Designing a minibinder for sigma-70 region 2

The target is sigma-70 region 2 from Paracoccus: MQKTIIECVPELLDRVKILGLDDDAAEDLVARALTWAIDHLEQFNPRFGLENWLIFISDMLMCEILDRKRPDSNDVARVA

The starting binder has 73 residues: MDEIQAPFLELLLEEARRSDYDGDDAIDFLVVLKQAFEKLEEFIRRTNGSATKEEVRRIYAEILKQFIRSLKA

A model of the two together, with the target as the first chain:
Amino acid sequence: MQKTIIECVPELLDRVKILGLDDDAAEDLVARALTWAIDHLEQFNPRFGLENWLIFISDMLMCEILDRKRPDSNDVARVA
Amino acid sequence: MDEIQAPFLELLLEEARRSDYDGDDAIDFLVVLKQAFEKLEEFIRRTNGSATKEEVRRIYAEILKQFIRSLKA
């Protein structure tokens, strides 16, 4: 069966939680993904489909969030 | 306060319940969301002419987060 956007949202939430986000962060990420999609709706490609596009967006945003949460440094990258 | 957010959230939920969005036409709901965002932006700018685009986007994201929570329930 094809998934509607109403069905896609719970699955996106499950996906990001499996990748490590808690409930609040997952909800924020999925909301950001929908916002991004609406801002870039002209980039939608029917051949990829809505589900794949939303998954791609949420994965992209997930990487940015994880990158921001890394306190990996004591400014070493700038000094070196 | 959710006084602006609550009516807007109810509108989104009403549209989601009204329409049978199948997989091939799921983009139609995103079009509804885009139109709702544009209406919200106009409303905020009419009530606060100095609202920035970032402020409007933040309010919209909070409404979407509440919308997502409502779908979980």
């Amino acid at each position: 069966m094809q998934k509607t956007i109403i069905e896609c949202v719970p699955e996106l939430l499950d996906r990001v939680k499996i990748l490590g986000l808690d409930d609040d962060a997952a909800e924020d990420l999925v909301a950001r993904a929908l916002t991004w999609a609406i801002d870039h709706l002209e980039q939608f490609n029917p051949r990829f489909g809505l589900e794949n596009w939303l998954i791609f967006i949420s994965d992209m945003l997930m990487c940015e969030i994880l990158d921001r949460k890394r306190p990996d440094s004591n400014d070493v990258a700038r000094v070196a | 306060m959710d006084e602006i957010q609550a009516p807007f959230l109810e509108l989104l939920l009403e549209e989601a319940r009204r329409s049978d969005y199948d997989g091939d036409d799921a983009i139609d709901f995103l079009v509804v969301l885009k139109q709702a965002f544009e209406k919200l932006e106009e409303f905020i700018r009419r009530t606060n002419g100095s609202a920035t685009k970032e402020e409007v986007r933040r309010i919209y994201a909070e409404i979407l987060k509440q919308f997502i929570r409502s779908l979980k329930a």

The site is mostly helical. Binder helix 3 lies along a hydrophobic strip that includes target V9, L13, V30, A31 and L34, and forms salt bridges with target D24, E27 and D39. Helix 2 covers target I5, I38, L41 and F44, while helix 1 reaches target T4 in a loop.

All structures and binding effects here are inferred by computation, not observed. Each variant is made from the best design so far and compared with it, and mutations always refer to the binder.

Q: What does A61T do in helix 3?

A: The variant ranks higher and is kept. Alanine only grazes target A31, R32 and T35. Threonine rests against A31 and R32 and hydrogen-bonds to T35, so its extra bulk and hydroxyl seem to suit this partly polar spot.

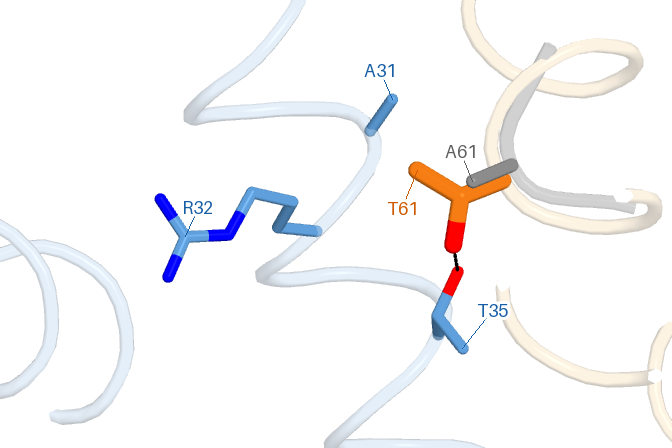
A61T beside target A31, R32 and T35, with the old side chain gray, the new one orange and target residues blue. These views use one predicted model apiece and draw its polar contacts as dashes; the text goes by what most predictions agree on, which may be fewer bonds.

Q: How does Y21W+R69L, in helices 1 and 3, fare?

A: Predicted binding is far weaker, and the pair is dropped. Binder Y21 only brushes target T4, whereas binder R69 forms salt bridges with target D24 and E27. Leucine cannot pair with those acids, a plausible cost, but the variant cannot be placed reliably on the target and either mutation could be responsible.

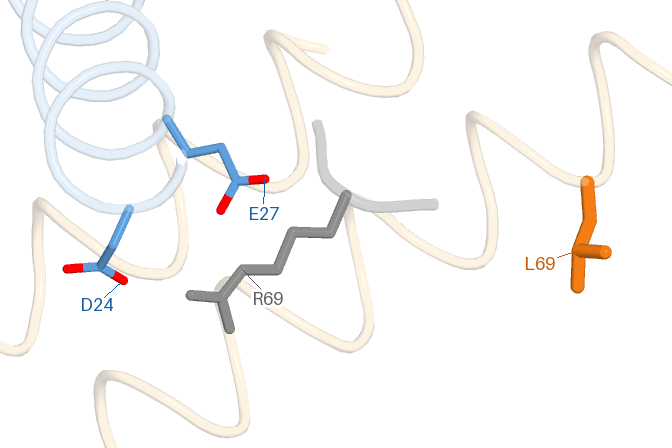
R69L overlaid on the earlier design's pose, with target D24 and E27.

Q: What about S19L+K72M, also in helices 1 and 3?

A: The rank is about the same, so neither is kept. Binder position 19 makes no lasting contact either way. At 72, methionine gives up lysine's salt bridge to target E27, but removes a positive charge near target K17 and touches P10 as well as L13. These effects may cancel. Binder D20 also gains contact with target T4 and I6.

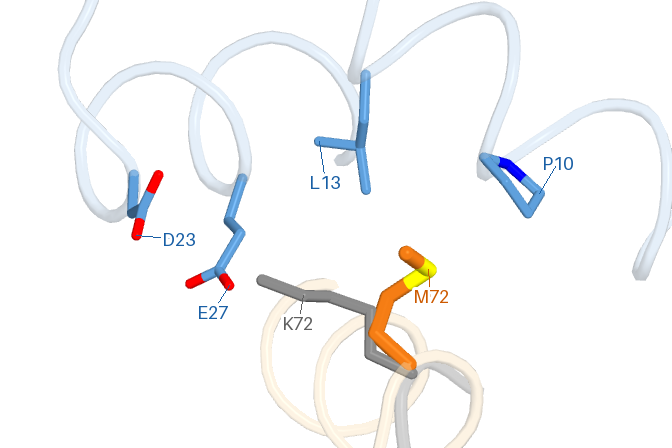
K72M with target P10, L13, D23 and E27.

Q: Does I27Y+Y60K, in helices 2 and 3, change the ranking?

A: It ranks higher, and both mutations carry forward. Tyrosine at 27 reaches target L41 in addition to F44. Lysine at 60 trades packing against target I38 for a salt bridge with target D39, which binder R57 gives up. Binder D20 again settles against target T4 and I6, hydrogen-bonding to T4. Broader hydrophobic cover and the new charge pair may both help, but their shares cannot be separated.

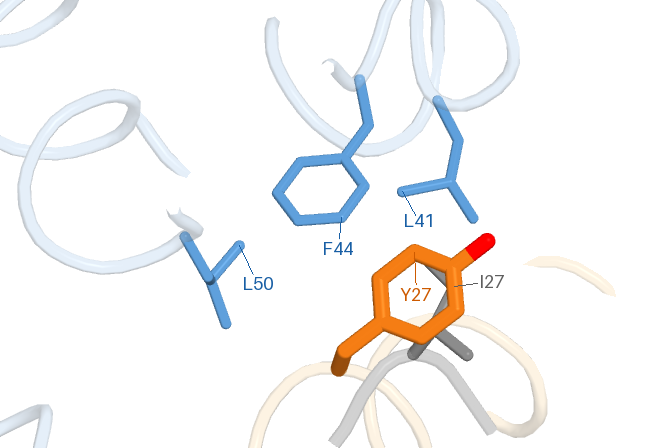
I27Y with target L41, F44 and L50.

Q: What happens with D25Q, in the loop before helix 2?

A: The variant ranks far lower and is discarded. Aspartate leans on target Q2, while glutamine finds no stable partner. Binder D20 also loses its hold on target T4 and I6, suggesting that the longer side chain unsettles this corner of the interface.

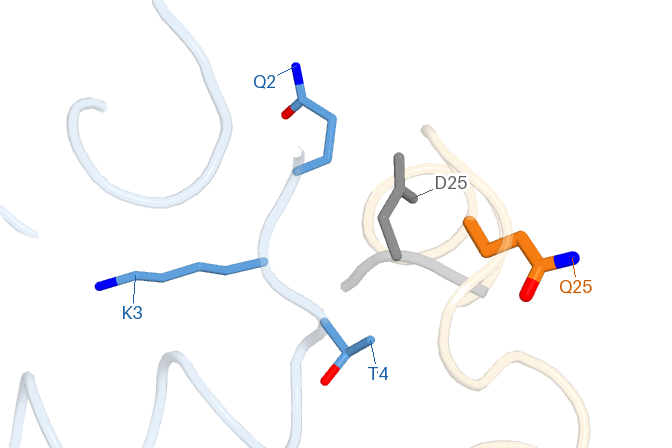
D25Q with target Q2, K3 and T4.

Q: Where does R17E+T61A+I68Y+R69N, spanning helices 1 and 3, rank?

A: Far lower, and none of it is kept. No dependable complex is modelled, so only the old contacts offer clues. Binder I68 nestles among target V9, L13, E27, V30, A31 and L34, where tyrosine may be too large. R69N removes a charge paired with target E27, and T61A undoes an earlier gain. Binder R17 merely skims target I6. No single mutation can be blamed.

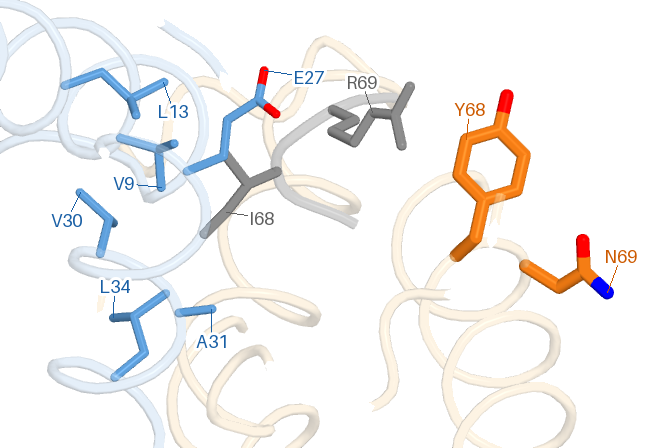
I68Y+R69N overlaid on the earlier design's pose, with target V9, L13, E27, V30, A31 and L34.

Q: Back in the loop, what does D25S do?

A: Predicted binding is stronger, making this the best design so far. Serine touches target Q2 just as aspartate does, so the contacts do not explain the gain. Charge removal alone is an unlikely reason, since glutamine is also neutral. The loop may prefer a small side chain.

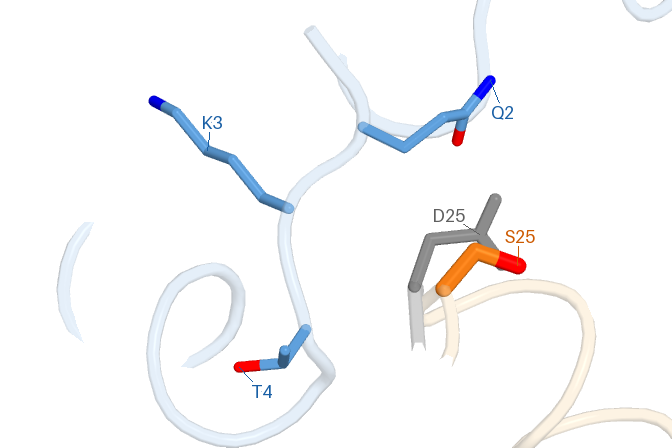
D25S with target Q2, K3 and T4.

Q: How does A26Q+F29H+L30I+R57V, in helices 2 and 3, compare?

A: It ranks far lower and is set aside. Binder A26 sits against target T4 and I5, with a hydrogen bond between its backbone and that of target K3. Glutamine bonds instead to target Q2 and the backbone of L50. Histidine at 29 adds target T4 to I5, and isoleucine at 30 shifts from target L50 to A37, I38 and L41. Valine at 57 removes a positive charge near target R32.

Despite these new contacts, binder D20 comes away from target T4 and I6. Extra bulk at 26 may disrupt the close backbone pairing, though the variant does not isolate it.

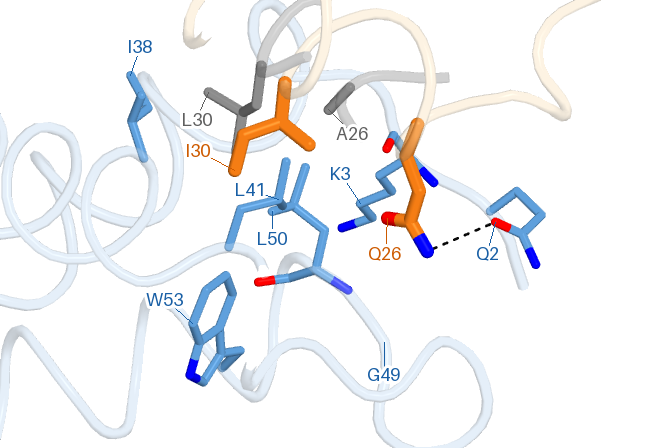
A26Q+L30I with target Q2, K3, I38, L41, G49, L50 and W53.

Q: What is the effect of A16G in helix 1?

A: Predicted binding is much weaker, so alanine stays. Its methyl group presses on target I6, which glycine hardly reaches. Binder D20 loses its hydrogen bond to target T4 and its contact with I6, and binder S25 leaves target Q2. In this design the methyl may steady both the helix and nearby contacts.

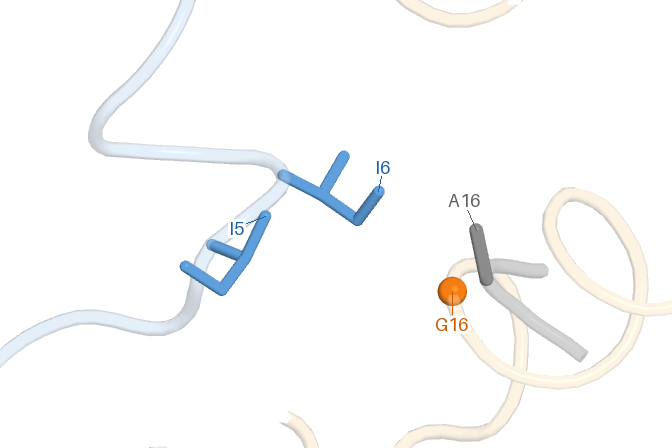
A16G with target I5 and I6.

Q: And L71I, near the end of helix 3?

A: The ranking is essentially unchanged, and leucine stays. Isoleucine keeps target I6 but loses V9, while binder K72 gains a salt bridge with target D23. Either hydrophobic shape appears acceptable.

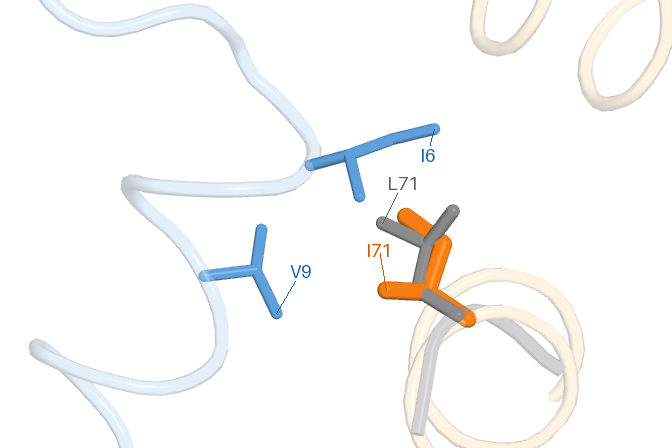
L71I with target I6 and V9.

Q: What follows from F29E in helix 2?

A: The variant ranks far lower and is dropped. Phenylalanine lies against target I5. Glutamate touches target T4 and I5 and hydrogen-bonds to the I5 backbone, but binder D20 loses target T4 and I6. The new bond probably cannot repay that loss and the cost of placing a charge against a hydrophobic side chain.

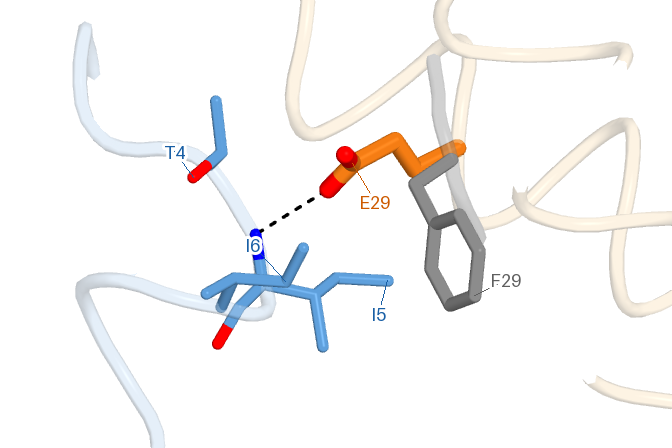
F29E with target T4, I5 and I6.

Q: How does D20H+D22A do in helix 1?

A: It ranks about level and is not adopted. Histidine preserves aspartate's contacts with target T4 and I6, including the hydrogen bond, and packs against target E7, where aspartate faces a like charge. Binder position 22 has no regular partner before or after. Binder L30 gains target I38 while binder L71 loses target I6, so the changes may balance.

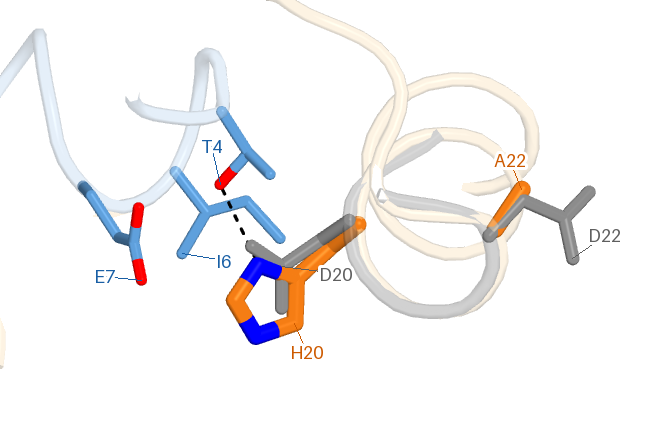
D20H+D22A with target T4, I6 and E7.

Q: What about D20H+D22A+L64M+K72M, across helices 1 and 3?

A: Predicted binding is stronger, and all four carry forward. Positions 20 and 22 behave as in the previous variant. Methionine at 64 covers target A31, L34 and T35, as leucine does, and methionine at 72 again exchanges charged neighbors for target P10 while keeping L13. Binder K65 gains a salt bridge with target D28, while binder T61 loses its hydrogen bond to target T35.

Only L64M is untried elsewhere, and its flexible chain may fit the strip better. However, the other three are never tested together without it, so the gain belongs to the combination.

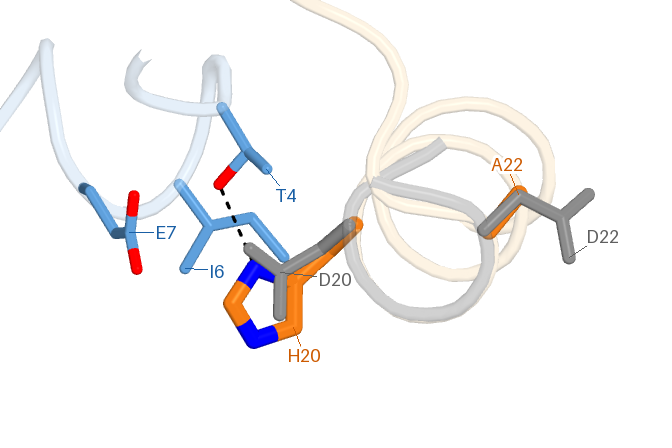
The D20H+D22A part of the variant, with target T4, I6 and E7.

Q: What does L71I do in this new setting?

A: Once more the rank hardly moves, and leucine is retained. Both side chains touch target V9, supporting the idea that they are interchangeable here, although binder M64 loses target T35.

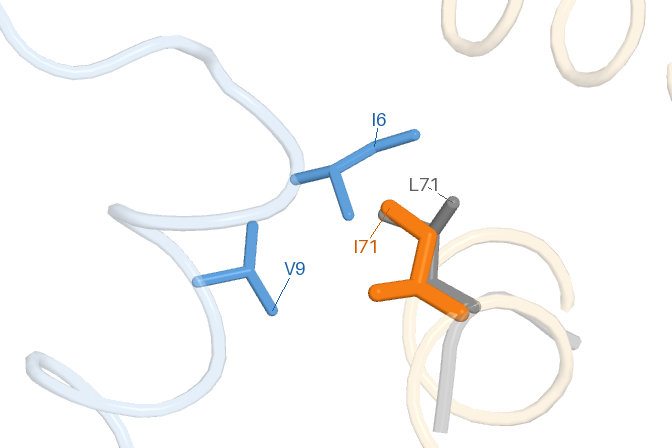
L71I beside target I6 and V9.

Q: Where does E14R+V32A, in helices 1 and 2, land?

A: It ranks lower and is discarded. Neither position engages the target consistently, before or after. Binder M64 loses target T35, but that also happens with L71I at no clear cost, so the contacts leave the decline unexplained. An effect on the binder's own fold is possible.

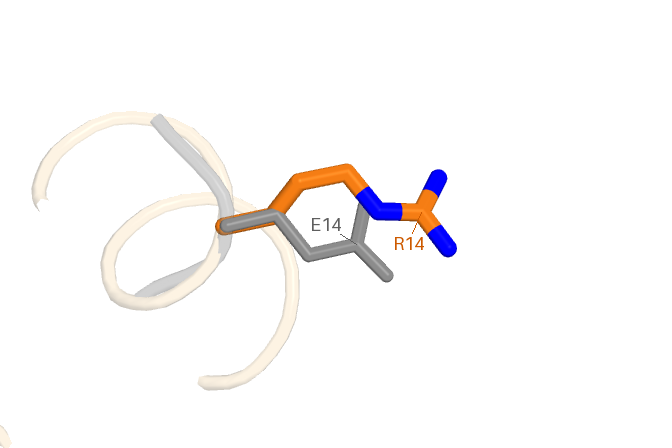
E14R, with no target residue near enough to draw.

Q: How does A16G+L33A, in helices 1 and 2, fare?

A: Predicted binding is about the same, and the pair is not kept. Glycine again loosens contact with target I6, while alanine at 33 still reaches target I38. Binder L30, F37 and F67 gain target L41, T35 and I5, respectively, as binder M64 and R69 lose some packing. Unlike the earlier A16G variant, this one keeps the contacts of position 20. Histidine there, or repacking around the smaller residue 33, may make glycine tolerable.

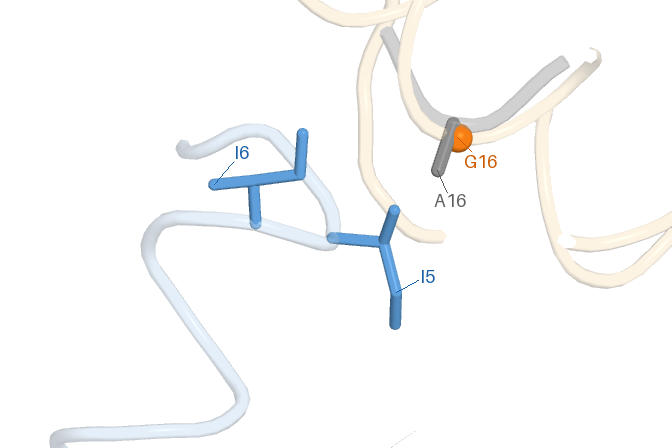
A16G beside target I5 and I6.

The best design overall carries D20H+D22A+D25S+I27Y+Y60K+A61T+L64M+K72M. It ranks far higher than the start, and its interface is predicted with confidence.

Its sequence is: MDEIQAPFLELLLEEARRSHYAGDSAYDFLVVLKQAFEKLEEFIRRTNGSATKEEVRRIKTEIMKQFIRSLMA

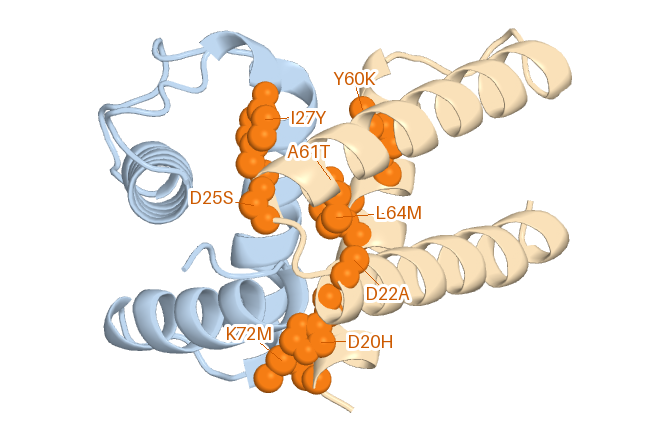
The whole final complex, with the target pale blue, the binder pale orange and side chains that differ from the start as orange spheres.

Along the target's hydrophobic strip, the predictions favor nonpolar side chains on helix 3: methionine at 64 and 72, isoleucine at 68, and leucine or isoleucine at 71, with threonine preferred to alanine at nearby 61. They favor positive charges around that strip, with binder K60 facing target D39 and binder K65 and R69 facing target D24, E27 and D28. On helix 2, Y27 covers target L41 and F44, while binder L30, L33, K34 and F37 surround target I38.

At the target's Q2 to I6 stretch, the predictions favor a close fit: small residues at binder 25 and 26, alanine at 16, phenylalanine at 29, and a side chain at 20 that hydrogen-bonds to target T4. Several large drops coincide with losing that bond, although gaining it does not guarantee a higher rank. The predictions argue against glutamine at 25, glutamate at 29 and, in some settings, glycine at 16. Less certainly, because these changes come only in combinations, they also disfavor added bulk at 26 or 68 and loss of the positive charge at 69.